Minibinder variants against a bacterial YgjP-like metallopeptidase domain-containing protein

The target was a YgjP-like metallopeptidase domain-containing protein from bacteria.

Target sequence: MSEVNSKNRFKQRVHEWAEKLDVQVVWLGVRPMKNKWASCSTEGHLNFNTELLDMDEPVWDYVIVHELLHFSVPNHGKLWKSLMRAHLGEYEACEKELRQKVQNKI

Starting minibinder sequence: MTKKEQPKQTKIALDLLKAGIEEFPNAISAIRKDKGLGREKKLENVIAETELFIKTLKKVAKGLEDVLEAMKQ

In silico complex, binder last:
């Protein structure tokens, strides 16, 4: 799959989740990032690491929902974990995989 | 939804409900006590927290409805 097609699919997935979570996305970028998978500003500017484009859709969903819930549930607390589970099911395997990939970049 | 998944989905809904019940009053109390906020900003923050709690309850209700519908099959 070409990078252009993967980027378009990823961005569409972000908008699908944003609609489902009732979150407004003011700006959406996909760009190279160092030592992080995503970032989100208080004004609704989202950026995602281009390295995600080579990964499977469950990994995409984990990162997307993780960032979008920062708008609605700014603290990483019990409610955030419960919402992650409600939307993604058992997400911890994706979390572990991404954590390992960051460490391997060292 | 499989019969194996029904207890898991029920527990997910219950855990979400419990988290909302615990965290909503704590958030409201924190807003009320914040001396750095004026009255108008406190009202805005309470409205936002209330909207989050309602959205949470809607997700709980939807999850339980899905389990009940699956049980009819």
């Amino acid at each position: 799959m070409s990078e252009v097609n993967s980027k378009n699919r990823f961005k569409q997935r972000v908008h699908e989740w944003a609609e489902k979570l009732d979150v407004q996305v003011v700006w959406l970028g996909v760009r190279p990032m160092k030592n992080k998978w995503a970032s989100c500003s208080t004004e609704g500017h989202l950026n995602f690491n281009t390295e995600l484009l080579d990964m499977d859709e469950p990994v995409w969903d984990y990162v997307i929902v993780h960032e979008l819930l920062h708008f609605s549930v700014p603290n990483h607390g019990k409610l955030w974990k419960s919402l992650m589970r409600a939307h993604l099911g058992e997400y911890e395997a994706c979390e572990k995989e991404l954590r390992q990939k960051v460490q391997n970049k060292i | 939804m499989t019969k194996k998944e029904q207890p898991k989905q029920t527990k997910i809904a219950l855990d979400l409900l419990k988290a909302g019940i615990e965290e909503f009053p704590n958030a409201i109390s924190a807003i009320r006590k914040d001396k750095g906020l004026g009255r108008e900003k406190k009202l805005e923050n309470v409205i936002a927290e209330t909207e989050l709690f309602i959205k949470t309850l809607k997700k709980v209700a939807k999850g339980l409805e899905d389990v009940l519908e699956a049980m009819k099959q």

All structures were predicted, and every statement about binding rests on assessing those computed interfaces rather than on measurement.

The first design changed binder leucine 16 to asparagine, alanine 19 to leucine and threonine 56 to isoleucine, and the predicted effect was unfavorable for binding. In the starting binder, Leu16 on the first helix lay against target Ser82 and Leu83, and nearby Ala19 against target Lys78 and Leu79. Thr56, on the second helix, only grazed target Leu79. The variant could not be placed reliably on the target. Added polarity at 16 or added bulk at 19 may have disturbed the fit, but the mutations were not separated. The start remained the parent sequence, the best design so far and the basis for further mutations.

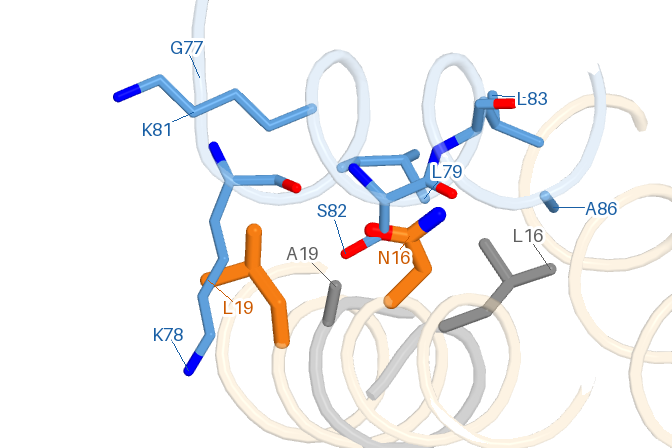
Leucine 16 to asparagine and alanine 19 to leucine, overlaid on the parent's pose near target Lys78, Leu79, Ser82 and Leu83, with old side chains gray, new ones orange and target residues blue. The close-ups each come from a single predicted structure, whose polar contacts are dashed; a bond that most other predictions lack is treated as absent in the text.

With leucine 16 changed to valine, leucine 52 to phenylalanine and lysine 55 to arginine, the binder was predicted to underperform the parent sequence. On the parent's second helix, Leu52 met target Ser72, Val73 and Leu79, and Lys55 formed a salt bridge with target Asp22. Each mutation kept the residue's broad chemical class, yet no dependable bound arrangement emerged. Shape may therefore have mattered; valine at 16, for example, has less reach toward target Leu83 and suits a helix less well than leucine.

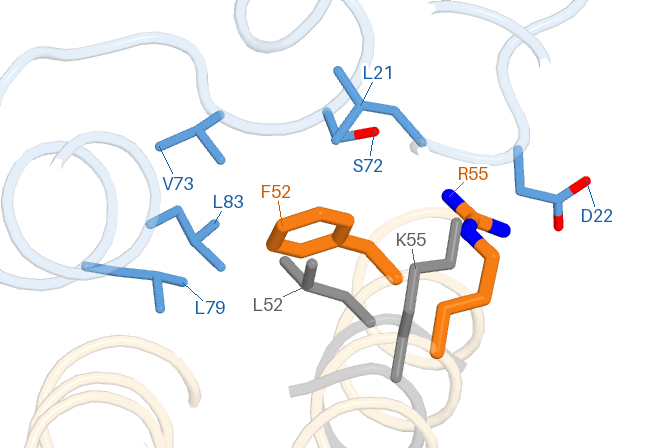
Leucine 52 to phenylalanine and lysine 55 to arginine, with target Asp22, Ser72, Val73 and Leu79.

Modeling suggested that, upon mutation of lysine 59 to valine, the binder gained a great deal of affinity for the target. Lys59, on the second helix, had rested against target Ala86 and His87. Valine kept only the His87 contact, and binder Leu52 also lost its contact with target Ser72, so the contacts alone did not explain the gain. Possibly a compact nonpolar side chain was easier to bury here than a long, charged one. This design became the parent sequence.

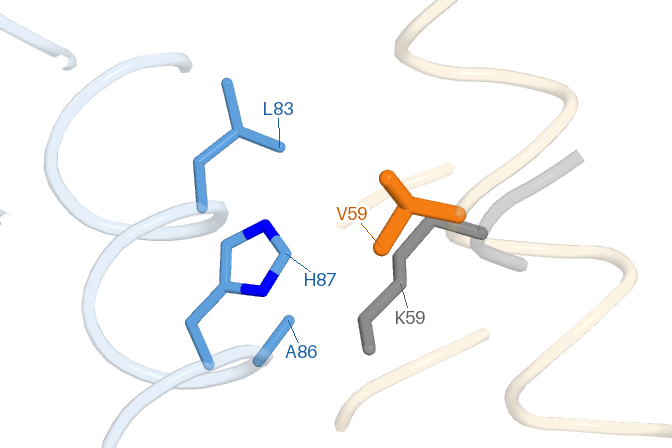
Lysine 59 to valine, beside target Leu83, Ala86 and His87.

Changing leucine 52 to isoleucine was predicted to be neutral for binding. In the new parent, binder Leu52 touched target Val73, His76 and Leu79, whereas isoleucine reached only Val73. The narrower contact had no evident cost, which suggested some latitude at this position. Leucine was retained.

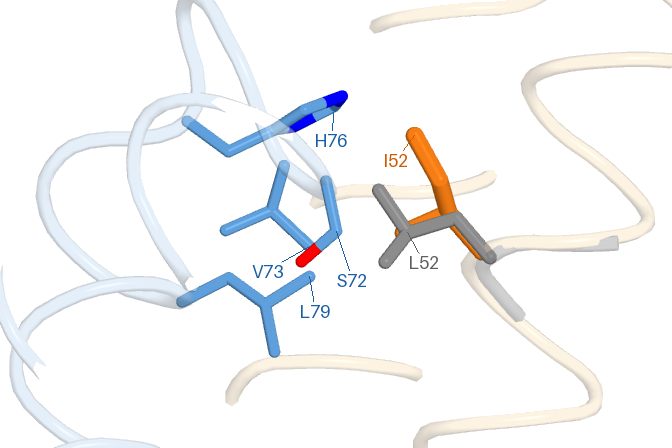
Leucine 52 to isoleucine, with target Ser72, Val73, His76 and Leu79.

With alanine 19 mutated to tryptophan, the binder fell far behind the parent sequence in predicted binding. The methyl group of binder Ala19 had fitted against target Lys78 and Leu79, and the tryptophan variant had no convincing placement on the target. The likely reason was too little room for a large ring system between the two helices, consistent with the earlier loss in the design containing Leu19.

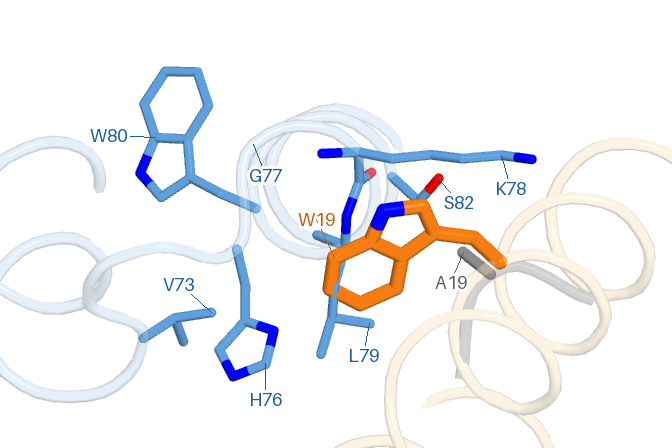
Alanine 19 to tryptophan, superimposed on the parent's pose near target Lys78, Leu79 and Ser82.

Upon mutation of glycine 20 to leucine, the modeled binder lost affinity for the target. Gly20, on the first helix, had only brushed target Leu79, while leucine settled against it. An added hydrophobic contact would ordinarily be expected to help, so the contacts left this result unexplained. Glycine stayed.

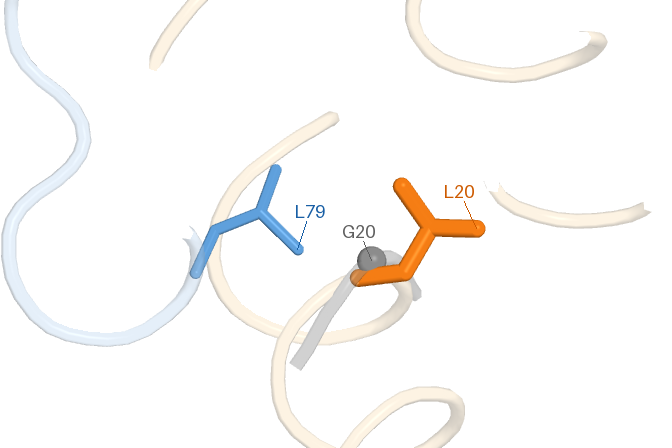
Glycine 20 to leucine, next to target Leu79.

For leucine 52 to histidine, the computed effect on binding was neutral. Histidine gave up the contacts with target Val73, His76 and Leu79, and instead lay against target Ser72 and hydrogen-bonded to its backbone. Elsewhere, binder Glu23 lost its interactions with target His76 and its hydrogen bond to the backbone of target Lys78. The new polar contact may have offset these losses, or the lost contacts may have contributed little. The mutation was not carried forward.

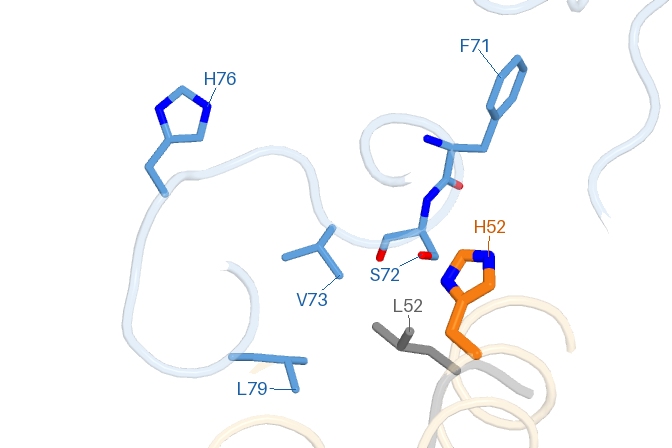
Leucine 52 to histidine, among target Ser72, Val73, His76 and Leu79.

With leucine 52 changed to proline, the binder was expected to underperform the parent sequence by a wide margin. Proline scarcely reached target Ser72 and kept none of leucine's contacts. Binder Glu23 lost its hydrogen bond to target His76 and its hold on target Lys78, while binder Glu51 came close to the similarly negative target Asp22. Because isoleucine and histidine had been tolerated, the backbone was a plausible cause: proline lacks the amide hydrogen used in helical hydrogen bonding and may have distorted the second helix.

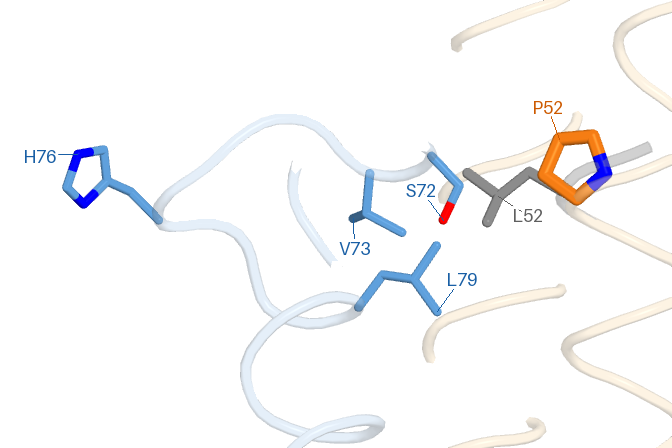
Leucine 52 to proline, with target Ser72, Val73, His76 and Leu79.

Modeling indicated that mutating glutamate 23 to histidine raised the binder's affinity. Glu23, on the first helix, had contacted target His76, Lys78 and Leu79, hydrogen-bonding to His76 and to the backbone of the other two. Histidine simply leaned on Leu79. Binder Leu52 regained its contact with target Ser72, and binder Glu49 lost a hydrogen bond to target His76. One interpretation was that glutamate's hydrogen bonds had not repaid the cost of partly removing its charge from water. This design, carrying His23 and Val59, became the parent sequence.

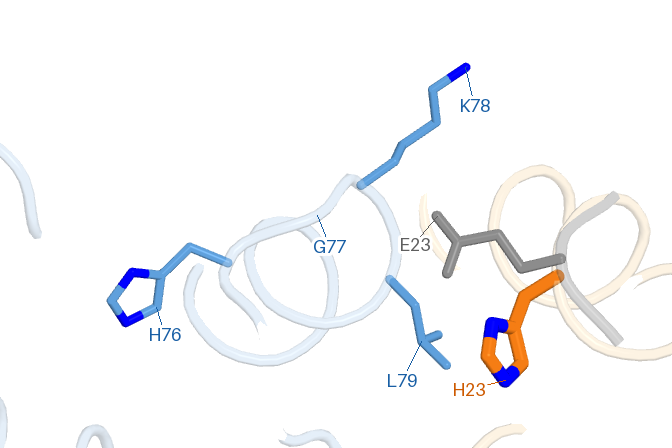
Glutamate 23 to histidine, beside target His76, Gly77, Lys78 and Leu79.

The mutation of isoleucine 12 to glutamate was predicted to be strongly unfavorable for binding. Ile12, on the first helix, had covered target Arg85 and Ala86. Glutamate still touched Arg85 but formed no salt bridge with it, and the Ala86 contact disappeared. Despite the arginine's positive charge, this patch appeared to prefer a nonpolar partner.

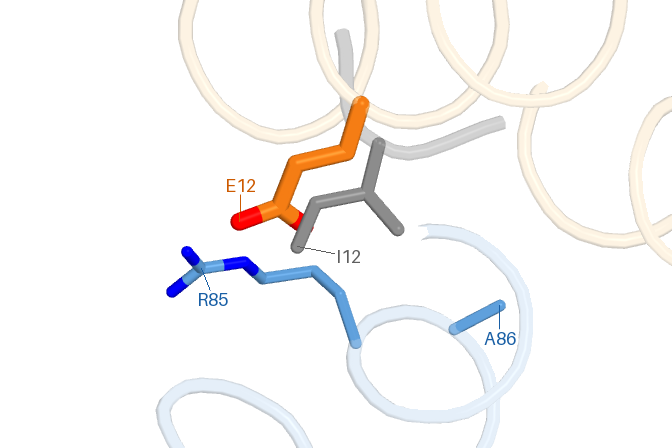
Isoleucine 12 to glutamate, with target Arg85 and Ala86.

With threonine 50 mutated to isoleucine, the binder roughly matched the parent sequence in predicted binding. Neither residue at this second-helix position made lasting contact with the target, which probably explained why a more hydrophobic side chain made so little difference. Thr50 was kept.

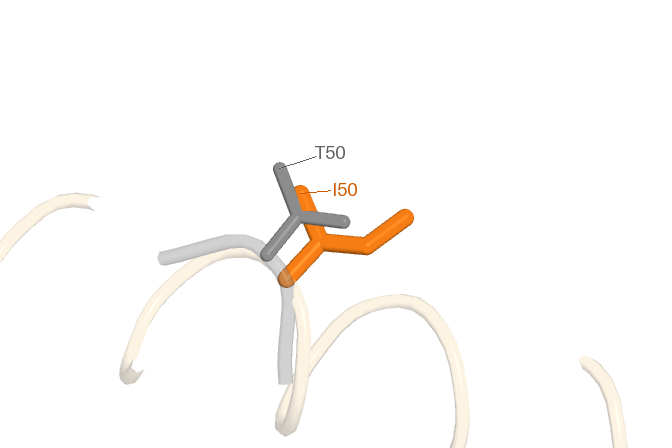
Threonine 50 to isoleucine, with no target residue near enough to be shown.

Modeling suggested that, upon mutation of leucine 16 to phenylalanine, glycine 20 to arginine and lysine 55 to arginine, the binder lost much of its affinity. In the parent, Leu16 sat against target Ser82 and Leu83, Gly20 skimmed target Leu79, and Lys55 held target Asp22 through a salt bridge and a hydrogen bond to its backbone. The variant's position on the target was uncertain. All the replacements were larger, so crowding was plausible, although no single mutation could be blamed.

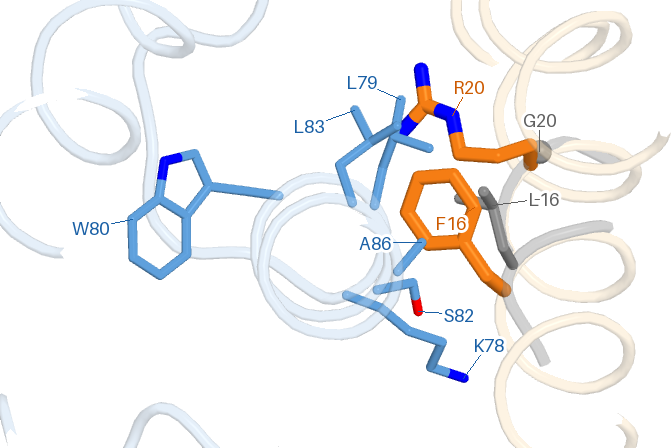
Leucine 16 to phenylalanine and glycine 20 to arginine, overlaid on the parent's pose near target Leu79, Ser82 and Leu83.

Changing threonine 56 to valine had a neutral predicted effect. Binder Thr56 had made only glancing contact with target Leu79 and Leu83. Valine, which has a methyl group in place of threonine's hydroxyl, fitted more closely against Leu83. That nonpolar contact brought no clear advantage, and the parent sequence was unchanged.

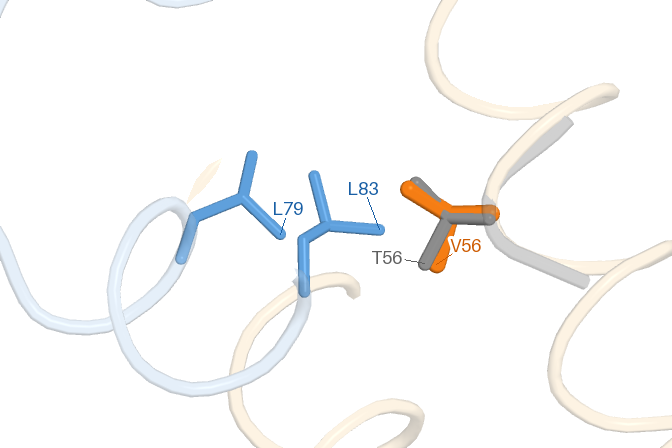
Threonine 56 to valine, near target Leu79 and Leu83.

With leucine 16 changed to lysine, the binder was predicted to perform far below the parent sequence. Binder Leu16 had nestled against target Ser82 and Leu83, and the lysine variant yielded no trustworthy complex. Burying a charge there was probably costly. This design isolated position 16, and the losses in the combinations containing asparagine, valine or phenylalanine were also compatible with a need for both leucine's shape and its hydrophobicity.

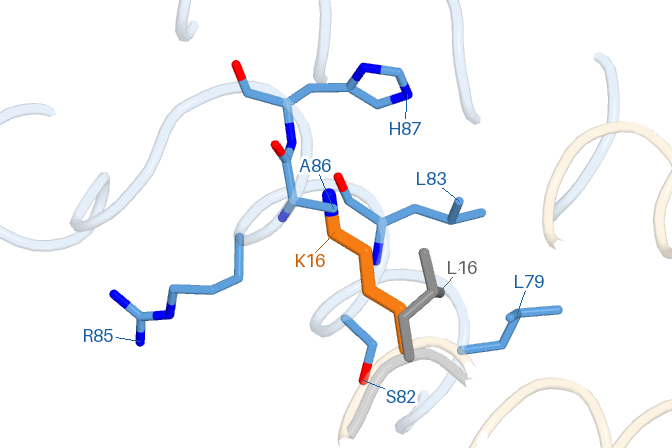
Leucine 16 to lysine, superimposed on the parent's pose beside target Ser82, Leu83 and Ala86.

Upon mutation of lysine 8 to histidine, the modeled binder retained about the same affinity. Lys8, on the first helix, had no persistent partner on the target, and histidine only just reached target Glu90. The position seemed too peripheral for this exchange to matter, and it was not adopted.

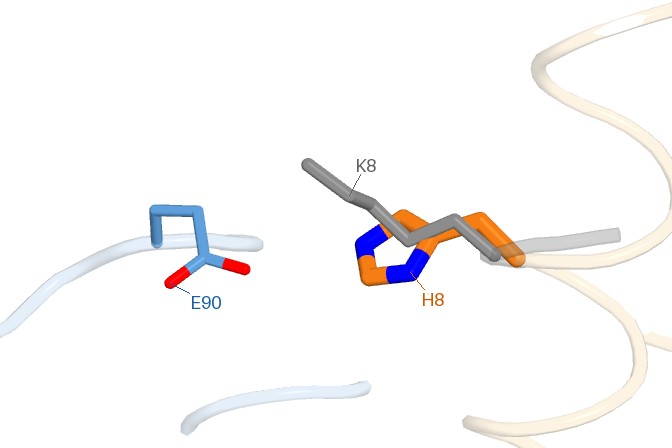
Lysine 8 to histidine, with target Glu90.

The combination of lysine 18 to aspartate, glycine 38 to serine and glycine 63 to lysine was predicted to be favorable for binding. None of the original residues had consistently touched the target. Asp18, on the first helix, now formed a salt bridge with target Lys78, offering it an opposite charge in place of a like one. Lys63, on the second helix, lay against target Ala86 and hydrogen-bonded to its backbone. Ser38, in a binder loop, still had no stable target contact. Either new interaction could have helped, as could replacing a flexible glycine within a helix, but the contributions were not isolated. All three mutations passed into the parent sequence.

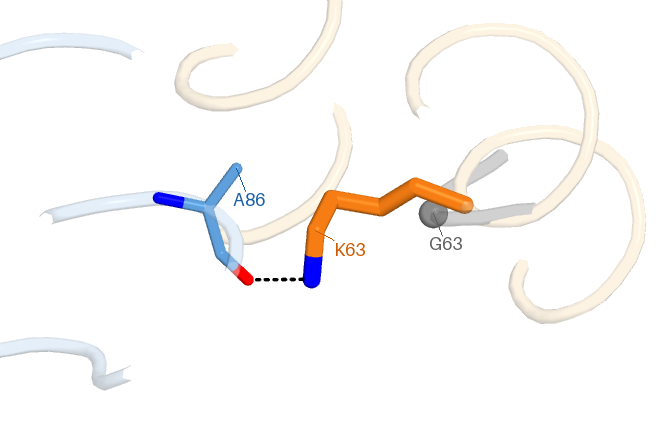
Glycine 63 to lysine, next to target Ala86.

With histidine 23 changed to phenylalanine, leucine 52 to histidine and lysine 63 to methionine, the binder greatly underperformed the parent sequence in the predictions. Binder Phe23 preserved the contact with target Leu79. Binder His52 hydrogen-bonded to target Ser72 but left Val73 and Leu79, and binder Met63 touched target Ala86 without the backbone hydrogen bond. The salt bridge from binder Asp18 to target Lys78 also vanished, as did the contact from binder Val59 to target His87. Since His52 alone had been neutral in an earlier parent, the loss may have come from the other mutations or from their combination in this background.

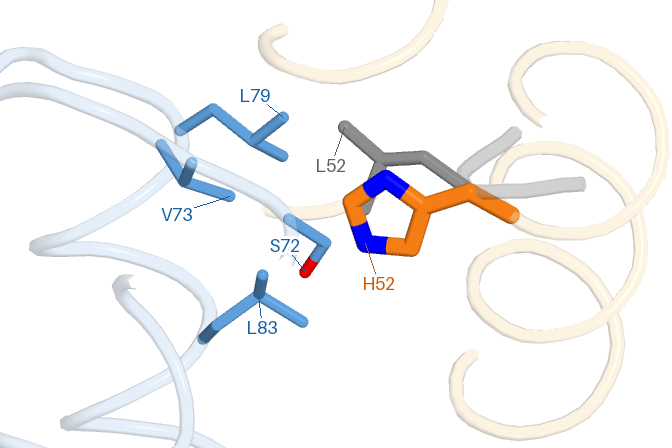
Leucine 52 to histidine, with target Ser72, Val73, Leu79 and Leu83.

Modeling suggested that changing alanine 19 to tyrosine, leucine 52 to serine and lysine 63 to valine sharply reduced affinity. No reliable binding geometry was found, so the reasons could only be inferred from the parent. Tyrosine probably crowded target Lys78 and Leu79, as proposed for tryptophan. Serine offered little surface for target Val73 and Leu79, and a valine side chain could not donate lysine's hydrogen bond to the backbone of target Ala86.

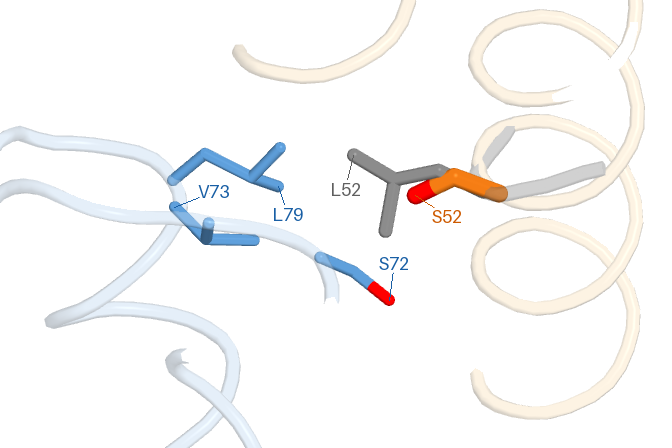
Leucine 52 to serine, overlaid on the parent's pose near target Ser72, Val73 and Leu79.

For isoleucine 12 to glutamate, glycine 20 to leucine and leucine 52 to glutamine together, the computed effect on binding was highly unfavorable. Binder Glu12 again kept target Arg85 but lost Ala86. Binder Leu20 hardly touched target Leu79, much like the glycine it replaced, and binder Gln52 retained target Ser72 while losing Val73 and Leu79. The first two mutations had each been detrimental alone, so the result said little about glutamine itself.

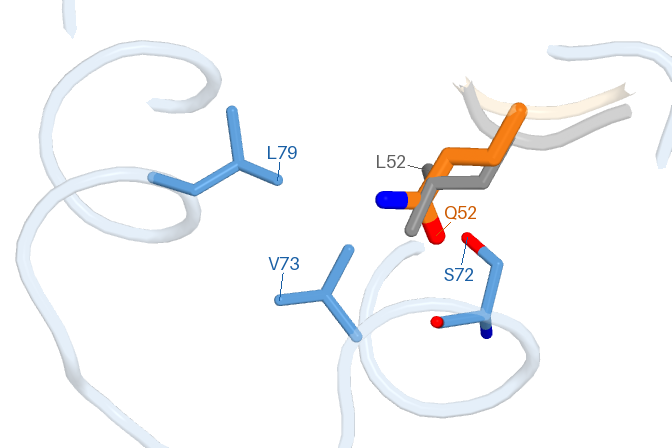
Leucine 52 to glutamine, beside target Ser72, Val73 and Leu79.

The best design overall combined lysine 18 to aspartate, glutamate 23 to histidine, glycine 38 to serine, lysine 59 to valine and glycine 63 to lysine. It was predicted to bind far better than the start, and its interface was modeled with confidence.

Final sequence: MTKKEQPKQTKIALDLLDAGIEHFPNAISAIRKDKGLSREKKLENVIAETELFIKTLKVVAKKLEDVLEAMKQ

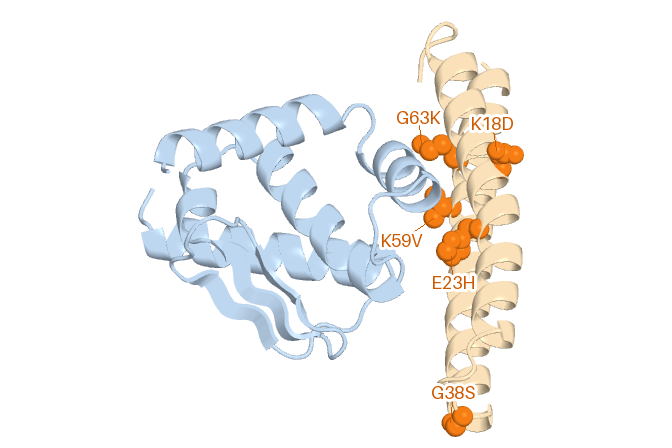
The whole final complex, with the target pale blue, the binder pale orange and the side chains that differ from the start shown as orange spheres.

Taken together, the predictions favored a binder that laid two helices across the target's helical stretch from Lys78 to His87, using nonpolar side chains of modest size. On the first helix, that meant Ile12 against target Arg85 and Ala86, Leu16 against target Ser82 and Leu83, and a small Ala19 against target Lys78 and Leu79. Histidine was preferred to glutamate at binder position 23, beside target Leu79. On the second helix, valine was strongly preferred to lysine at 59, facing target His87. Binder Leu52 spanned target Ser72, Val73 and Leu79, although isoleucine and histidine were each tolerated as single mutations.

Around this core, the favored design placed acidic Asp18 and Glu22 beside target Lys78, and used Lys55 and Lys63 to hydrogen-bond to the target backbone at Asp22 and Ala86, respectively. None of these positions was tested on its own. The predictions argued against glutamate at binder position 12, lysine and probably other departures from leucine at 16, bulky residues at 19 or 20, and proline at 52.